User: The target is a bacterial TusA family sulfurtransferase: MTGKTAFDREVDCYGLWCPMPIVKASEEMTRMEAGSVLKIISTDSAAEEDFRAWSRKTGNAFLECTRDGELLEIYIRKGA

The starting nanobody, numbered sequentially along its chain: EVQLVESGGGLVQPGGSLRLSCTASGMISNIFSMGWYRQAPGNQRELAATIYHYGFAIYADSVKGRFTISRDKNTVYLQMNSLKPEDTAVYYCHLDLRISASYLDEYWGQGTQVTVSS

Modelled complex:
Amino acid sequence: MTGKTAFDREVDCYGLWCPMPIVKASEEMTRMEAGSVLKIISTDSAAEEDFRAWSRKTGNAFLECTRDGELLEIYIRKGA
Amino acid sequence: EVQLVESGGGLVQPGGSLRLSCTASGMISNIFSMGWYRQAPGNQRELAATIYHYGFAIYADSVKGRFTISRDKNTVYLQMNSLKPEDTAVYYCHLDLRISASYLDEYWGQGTQVTVSS
């Protein structure tokens, strides 16, 4: 899939390191409705695994992570 | 190897308090997060609270304002105040260890029963 995943909100975590991507995503999720999709832009190589773990903890669905060099685009659907 | 030792569960009346603790022992070097999940009979296990190594904490909506998670080195605590019958569950300690940038290994405690009933 070539980056055609739809999303409802985006958080830009370019150049940010742990903990900031998780903190920003958690904050944004409080403003989202269940079923909505958050796109996270990150350059942290650990972000994919961190967000997979975060999704399991919070009951959100990890949909996709795409990579372009150091750039990660992570898509997560908010659960109920 | 890695072991999680839980304590603090028990029977309390509605409105009471309990403090859970869980200590990780063994080959513990890079704790990513520690926390507590709970499972009531007939329900799926759900997150109650978790705290990341950098101090950011996440709480289930059902416990916000009543539960407080904290961590001191390899020990995580859950202070549970204003307990309700709905908080009755087995509480499981959970640990994510950072093995590498792309790999977290998870561990679970055996569970401790919390019962809120009059």

Model: All structures and binding effects discussed here are computed, and none is measured in a laboratory.

User: What does D96T do in the nanobody's CDR3?

Model: It is predicted to destabilize the complex. D96 forms a salt bridge with target K57, which neutral threonine cannot do, and the mutant has no reliable binding pose.

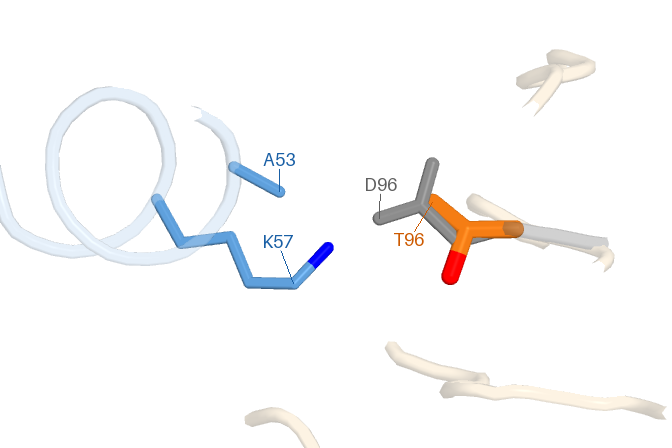
D96T overlaid on the starting pose near target A53 and K57, with the old side chain gray, the new one orange and target residues blue. Each close-up shows one of several predicted models, with close polar atoms joined by dashes; the discussion ignores those that don't recur across predictions.

User: And D96N?

Model: This mutant is also expected to be a weaker binder. Its placement is uncertain even though asparagine keeps the shape of aspartate, suggesting that target K57 needs a negatively charged partner.

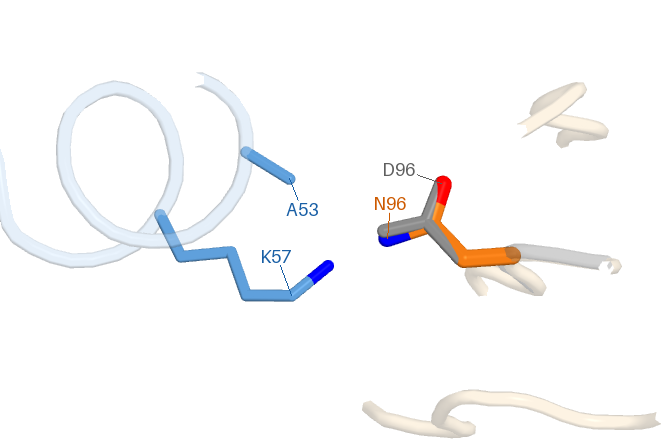
D96N overlaid on the starting pose near target A53 and K57.

User: What about L104Y, further along CDR3?

Model: The prediction is a less stable complex. L104 lies against target E49 and hydrogen-bonds to it through the backbone. The mutant has no dependable pose, perhaps because a rigid ring fits this spot less well than leucine.

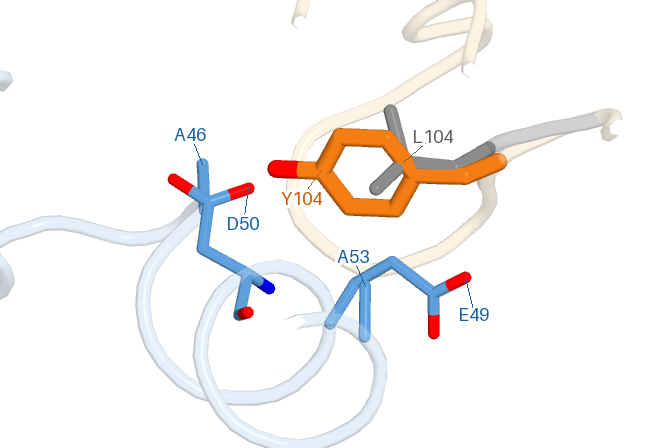
L104Y overlaid on the starting pose near target A46, E49, D50 and A53.

User: How does L104K compare?

Model: Expect a weaker binder than the starting design. Lysine could in principle pair with target E49, but no clear binding mode emerges. Leucine's compact, nonpolar shape may matter more than an opposite charge.

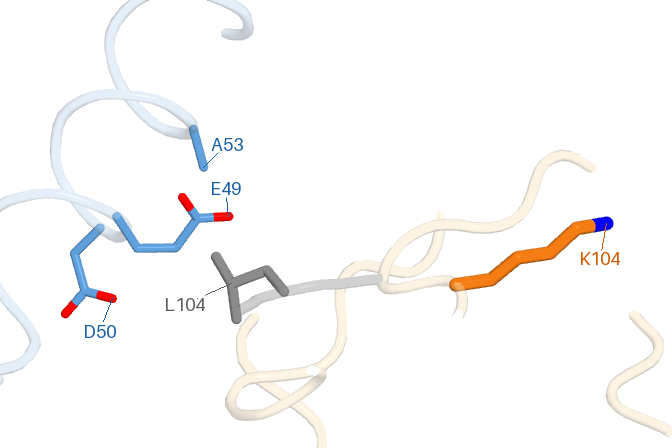
L104K overlaid on the starting pose near target E49, D50 and A53.

User: What happens with A101I/L104Y?

Model: The pair is predicted to destabilize the complex. Binder A101 rests against target A46, where isoleucine adds bulk, and the mutant's pose is unresolved. L104Y is unfavorable alone, so isoleucine's own effect is unknown.

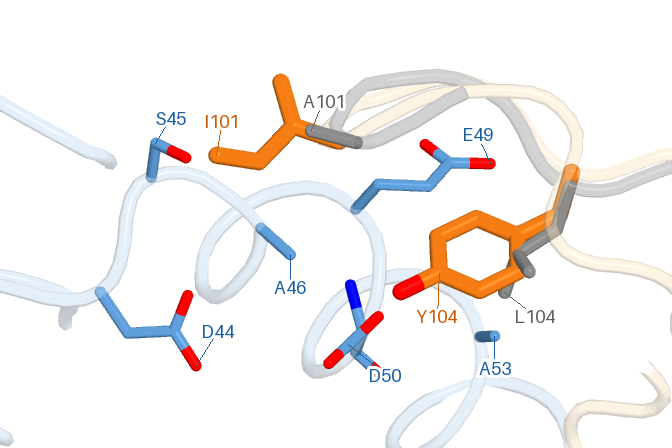
A101I/L104Y overlaid on the starting pose near target D44, S45, A46, E49, D50 and A53.

User: What does S33G do in CDR1?

Model: It yields what is expected to be a weaker binder. S33 hydrogen-bonds to target K57, while the mutant cannot be placed reliably. Glycine removes the hydroxyl and may also loosen the loop, and either could be responsible.

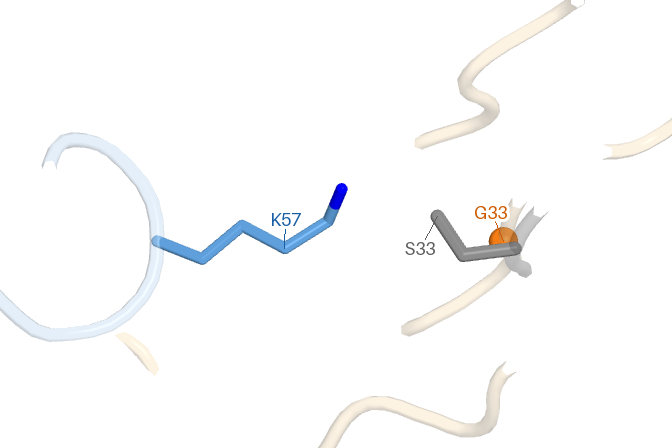
S33G near target K57.

User: And Y52K in CDR2?

Model: Destabilization is predicted. Y52 lies against target I22 and K57, and with lysine the pose becomes uncertain. Losing the ring's broad surface and bringing a positive charge near K57 are both plausible causes.

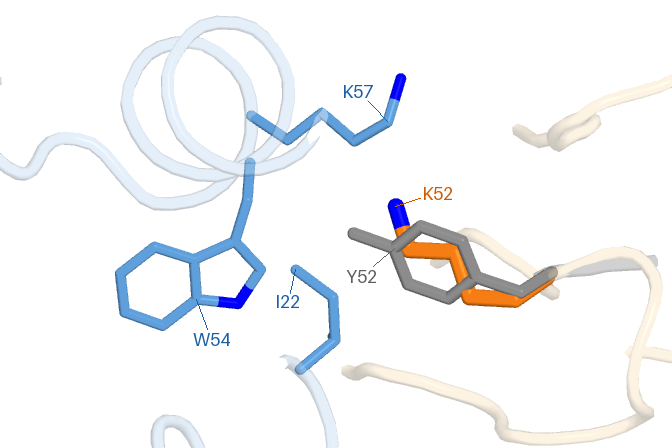
Y52K overlaid on the starting pose near target I22, W54 and K57.

User: How does I58R/Y103N fare?

Model: This mutant is expected to be a weaker binder. Binder I58 contacts target T58, and binder Y103 only grazes target E49. Both substitutions trade hydrophobic surface for polar groups and no convincing pose remains, but their effects cannot be separated.

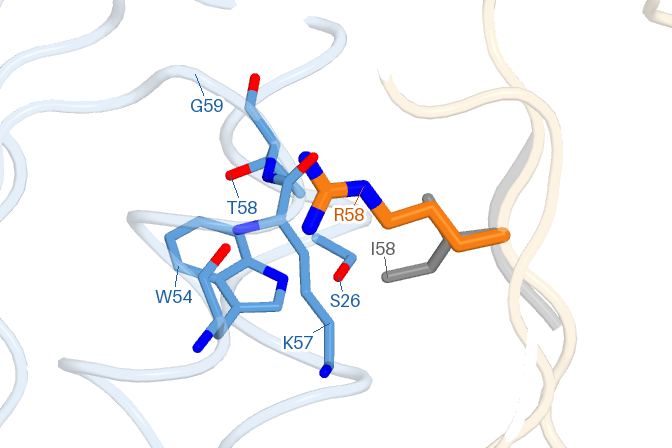
I58R overlaid on the starting pose near target S26, W54, K57, T58 and G59.

User: What about S102G in CDR3?

Model: Predicted stability is essentially unchanged, and the starting sequence remains the best design so far. Serine and glycine both just brush target E49, so the hydroxyl seems to contribute little.

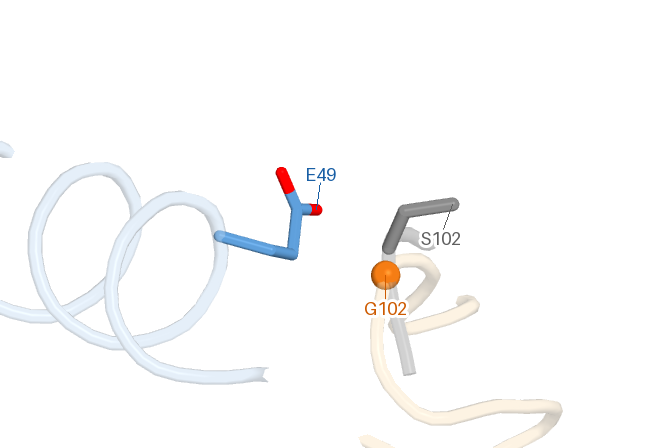
S102G near target E49.

User: What does F56M do in CDR2?

Model: It is predicted to destabilize the complex. F56 covers I22, V23 and S26 on a target helix, whereas the mutant finds no well-defined pose. Methionine is hydrophobic too, so the ring's size and flatness probably count.

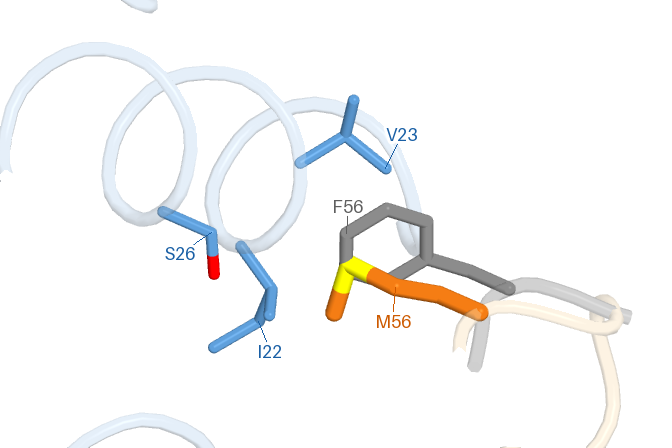
F56M near target I22, V23 and S26.

User: And H53T/L104R?

Model: A weaker binder is expected. H53 in CDR2 has only glancing contact with target C18, while L104 sits against target E49. The mutant's position is unclear. Arginine may share lysine's drawback at 104, though H53T could contribute.

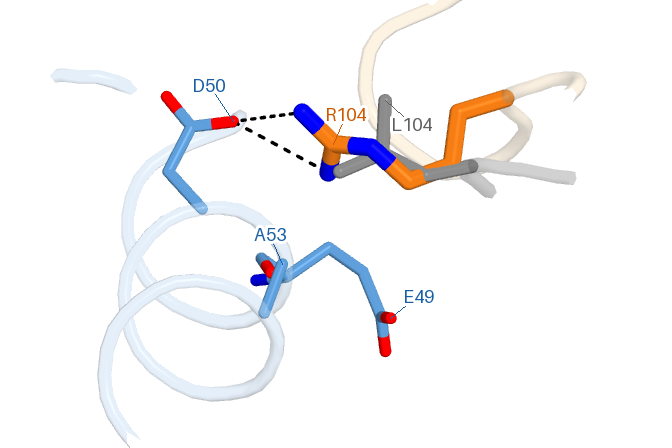
L104R near target E49, D50 and A53.

User: What comes of S102T/Y103K?

Model: The complex is predicted to be about as stable as before, so neither substitution is kept. Binder T102 skims target S45 and E49, and K103 skims E49 as tyrosine does. Binder A101 loses contact with target A46. These peripheral positions appear tolerant.

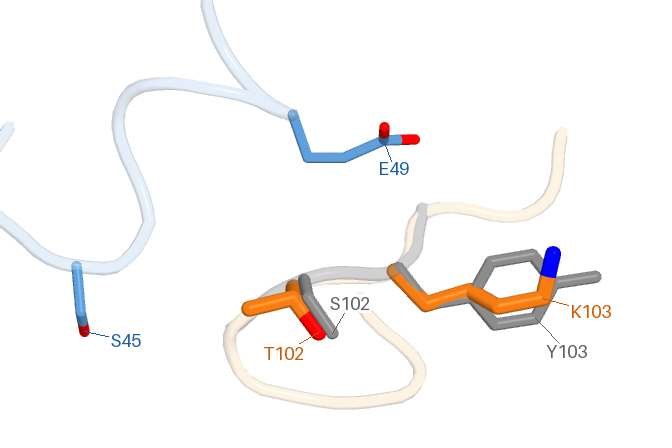
S102T/Y103K near target S45 and E49.

User: How about F56N?

Model: The substitution is predicted to destabilize the complex. Small, polar asparagine is a poor substitute for a ring lying across target I22, V23 and S26, and no trustworthy pose results. As with methionine, this suggests the patch prefers an aromatic face.

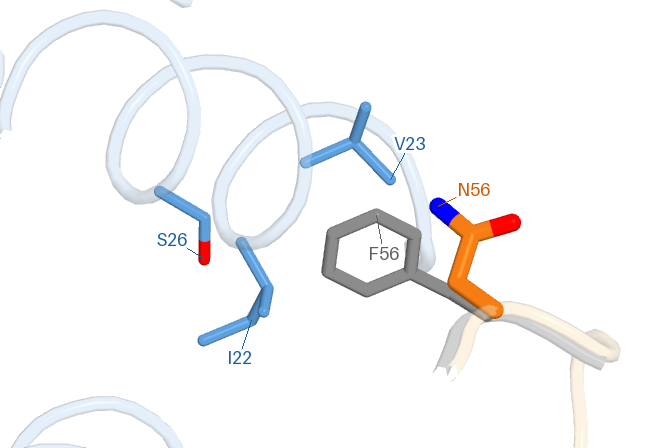
F56N overlaid on the starting pose near target I22, V23 and S26.

User: What does F32H do in CDR1?

Model: It is predicted to stabilize the complex, and this mutant becomes the best design so far. Both rings lie against target D50, so the contacts do not explain the gain. A more polar ring may be a better neighbor for a carboxylate.

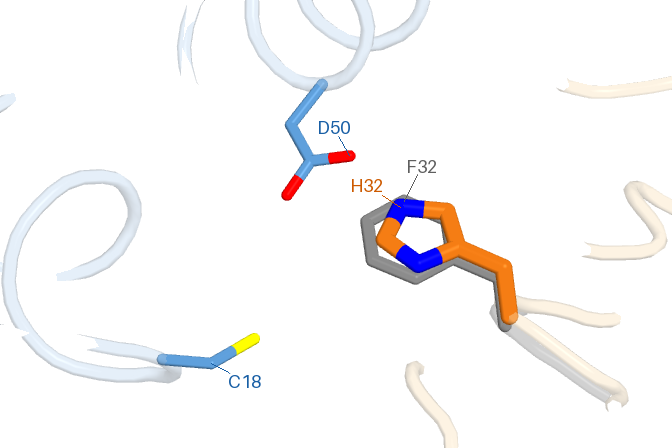
F32H near target C18 and D50.

User: With F32H in place, what about R98Y in CDR3?

Model: Expect a much weaker binder than the best design so far. R98 forms a salt bridge with target D50. Tyrosine cannot supply that charge, and the mutant lacks a credible pose, so the pairing is probably a major anchor.

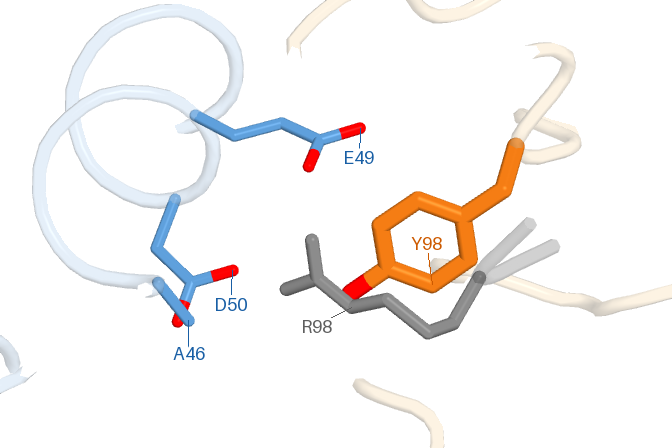
R98Y near target A46, E49 and D50.

User: What happens when H53S/D96E is added to the F32H design?

Model: The pair is predicted to stabilize the complex, and both substitutions are carried forward. Binder E96 retains the salt bridge to target K57, consistent with a need for negative charge there. Binder S53 gives up histidine's faint contact with target C18. Binder S33 loses its hydrogen bond to K57, so that bond appears dispensable here. Glutamate's longer reach or serine's smaller size might help, but neither is examined alone.

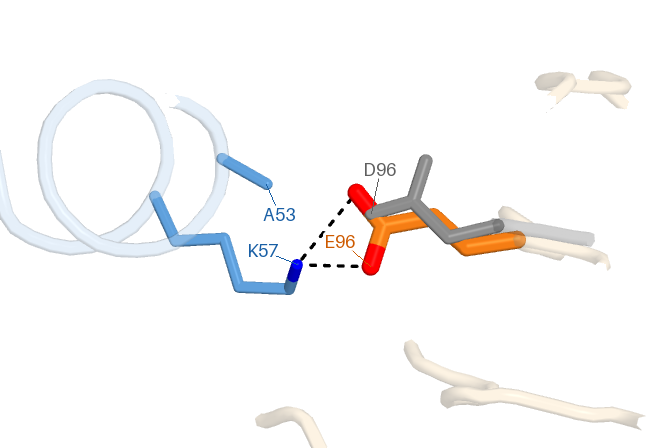
D96E near target A53 and K57.

User: And Y54G in CDR2, on top of those?

Model: This mutant is expected to be a stronger binder and becomes the best design so far. Y54 lies against target C18 and P19, while glycine makes no lasting contact. Elsewhere, binder H32 settles against target D50 again, A101 gains contact with target S45, and L104 loses its backbone hydrogen bond to target E49. Removing the ring may let the nanobody seat differently, although the contacts alone do not establish why this helps.

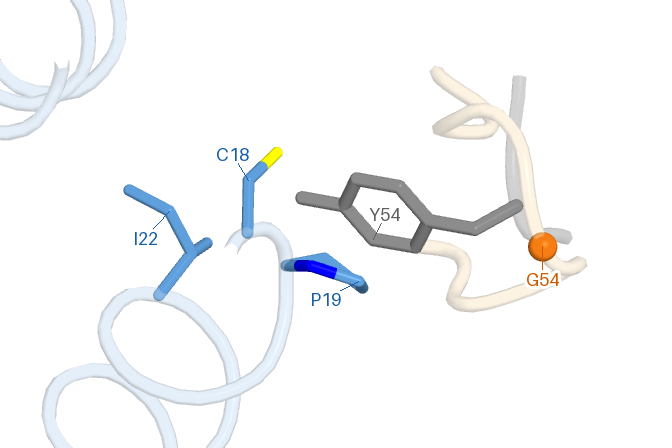
Y54G near target C18, P19 and I22.

User: Which design is best overall?

Model: The F32H/H53S/Y54G/D96E mutant is expected to be a much stronger binder than the starting nanobody, with moderate confidence in its modelled interface.

Its sequence is: EVQLVESGGGLVQPGGSLRLSCTASGMISNIHSMGWYRQAPGNQRELAATIYSGGFAIYADSVKGRFTISRDKNTVYLQMNSLKPEDTAVYYCHLELRISASYLDEYWGQGTQVTVSS

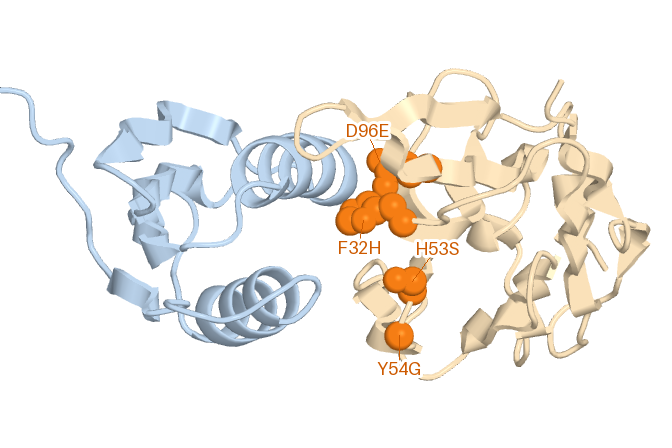
The whole final complex, with the target pale blue, the binder pale orange and side chains that differ from the start as orange spheres.

User: What does this target want from a binder?

Model: The predictions favor charged partners for two residues on one target helix: arginine at binder position 98 for D50, and an acid at 96 for K57, with glutamate in the best design. Histidine at 32 also lies against D50, and binder L47 and T50 flank K57.

They also favor aromatic cover on the neighboring helix, with binder Y52 on I22 and F56 across I22, V23 and S26. Binder L104 on target E49, A101 on S45 and A46, and I58 on T58 complete the interface, though 101 and 58 are only changed in combination. Facing the target's C18 and P19 loop, glycine at 54 is preferred to tyrosine, and serine at 53 is accommodated. Binder positions 102 and 103 allow some variation.

The predictions argue against neutralizing 96 or 98, removing the rings at 52 or 56, placing glycine at 33, and replacing L104 with tyrosine or a positively charged side chain.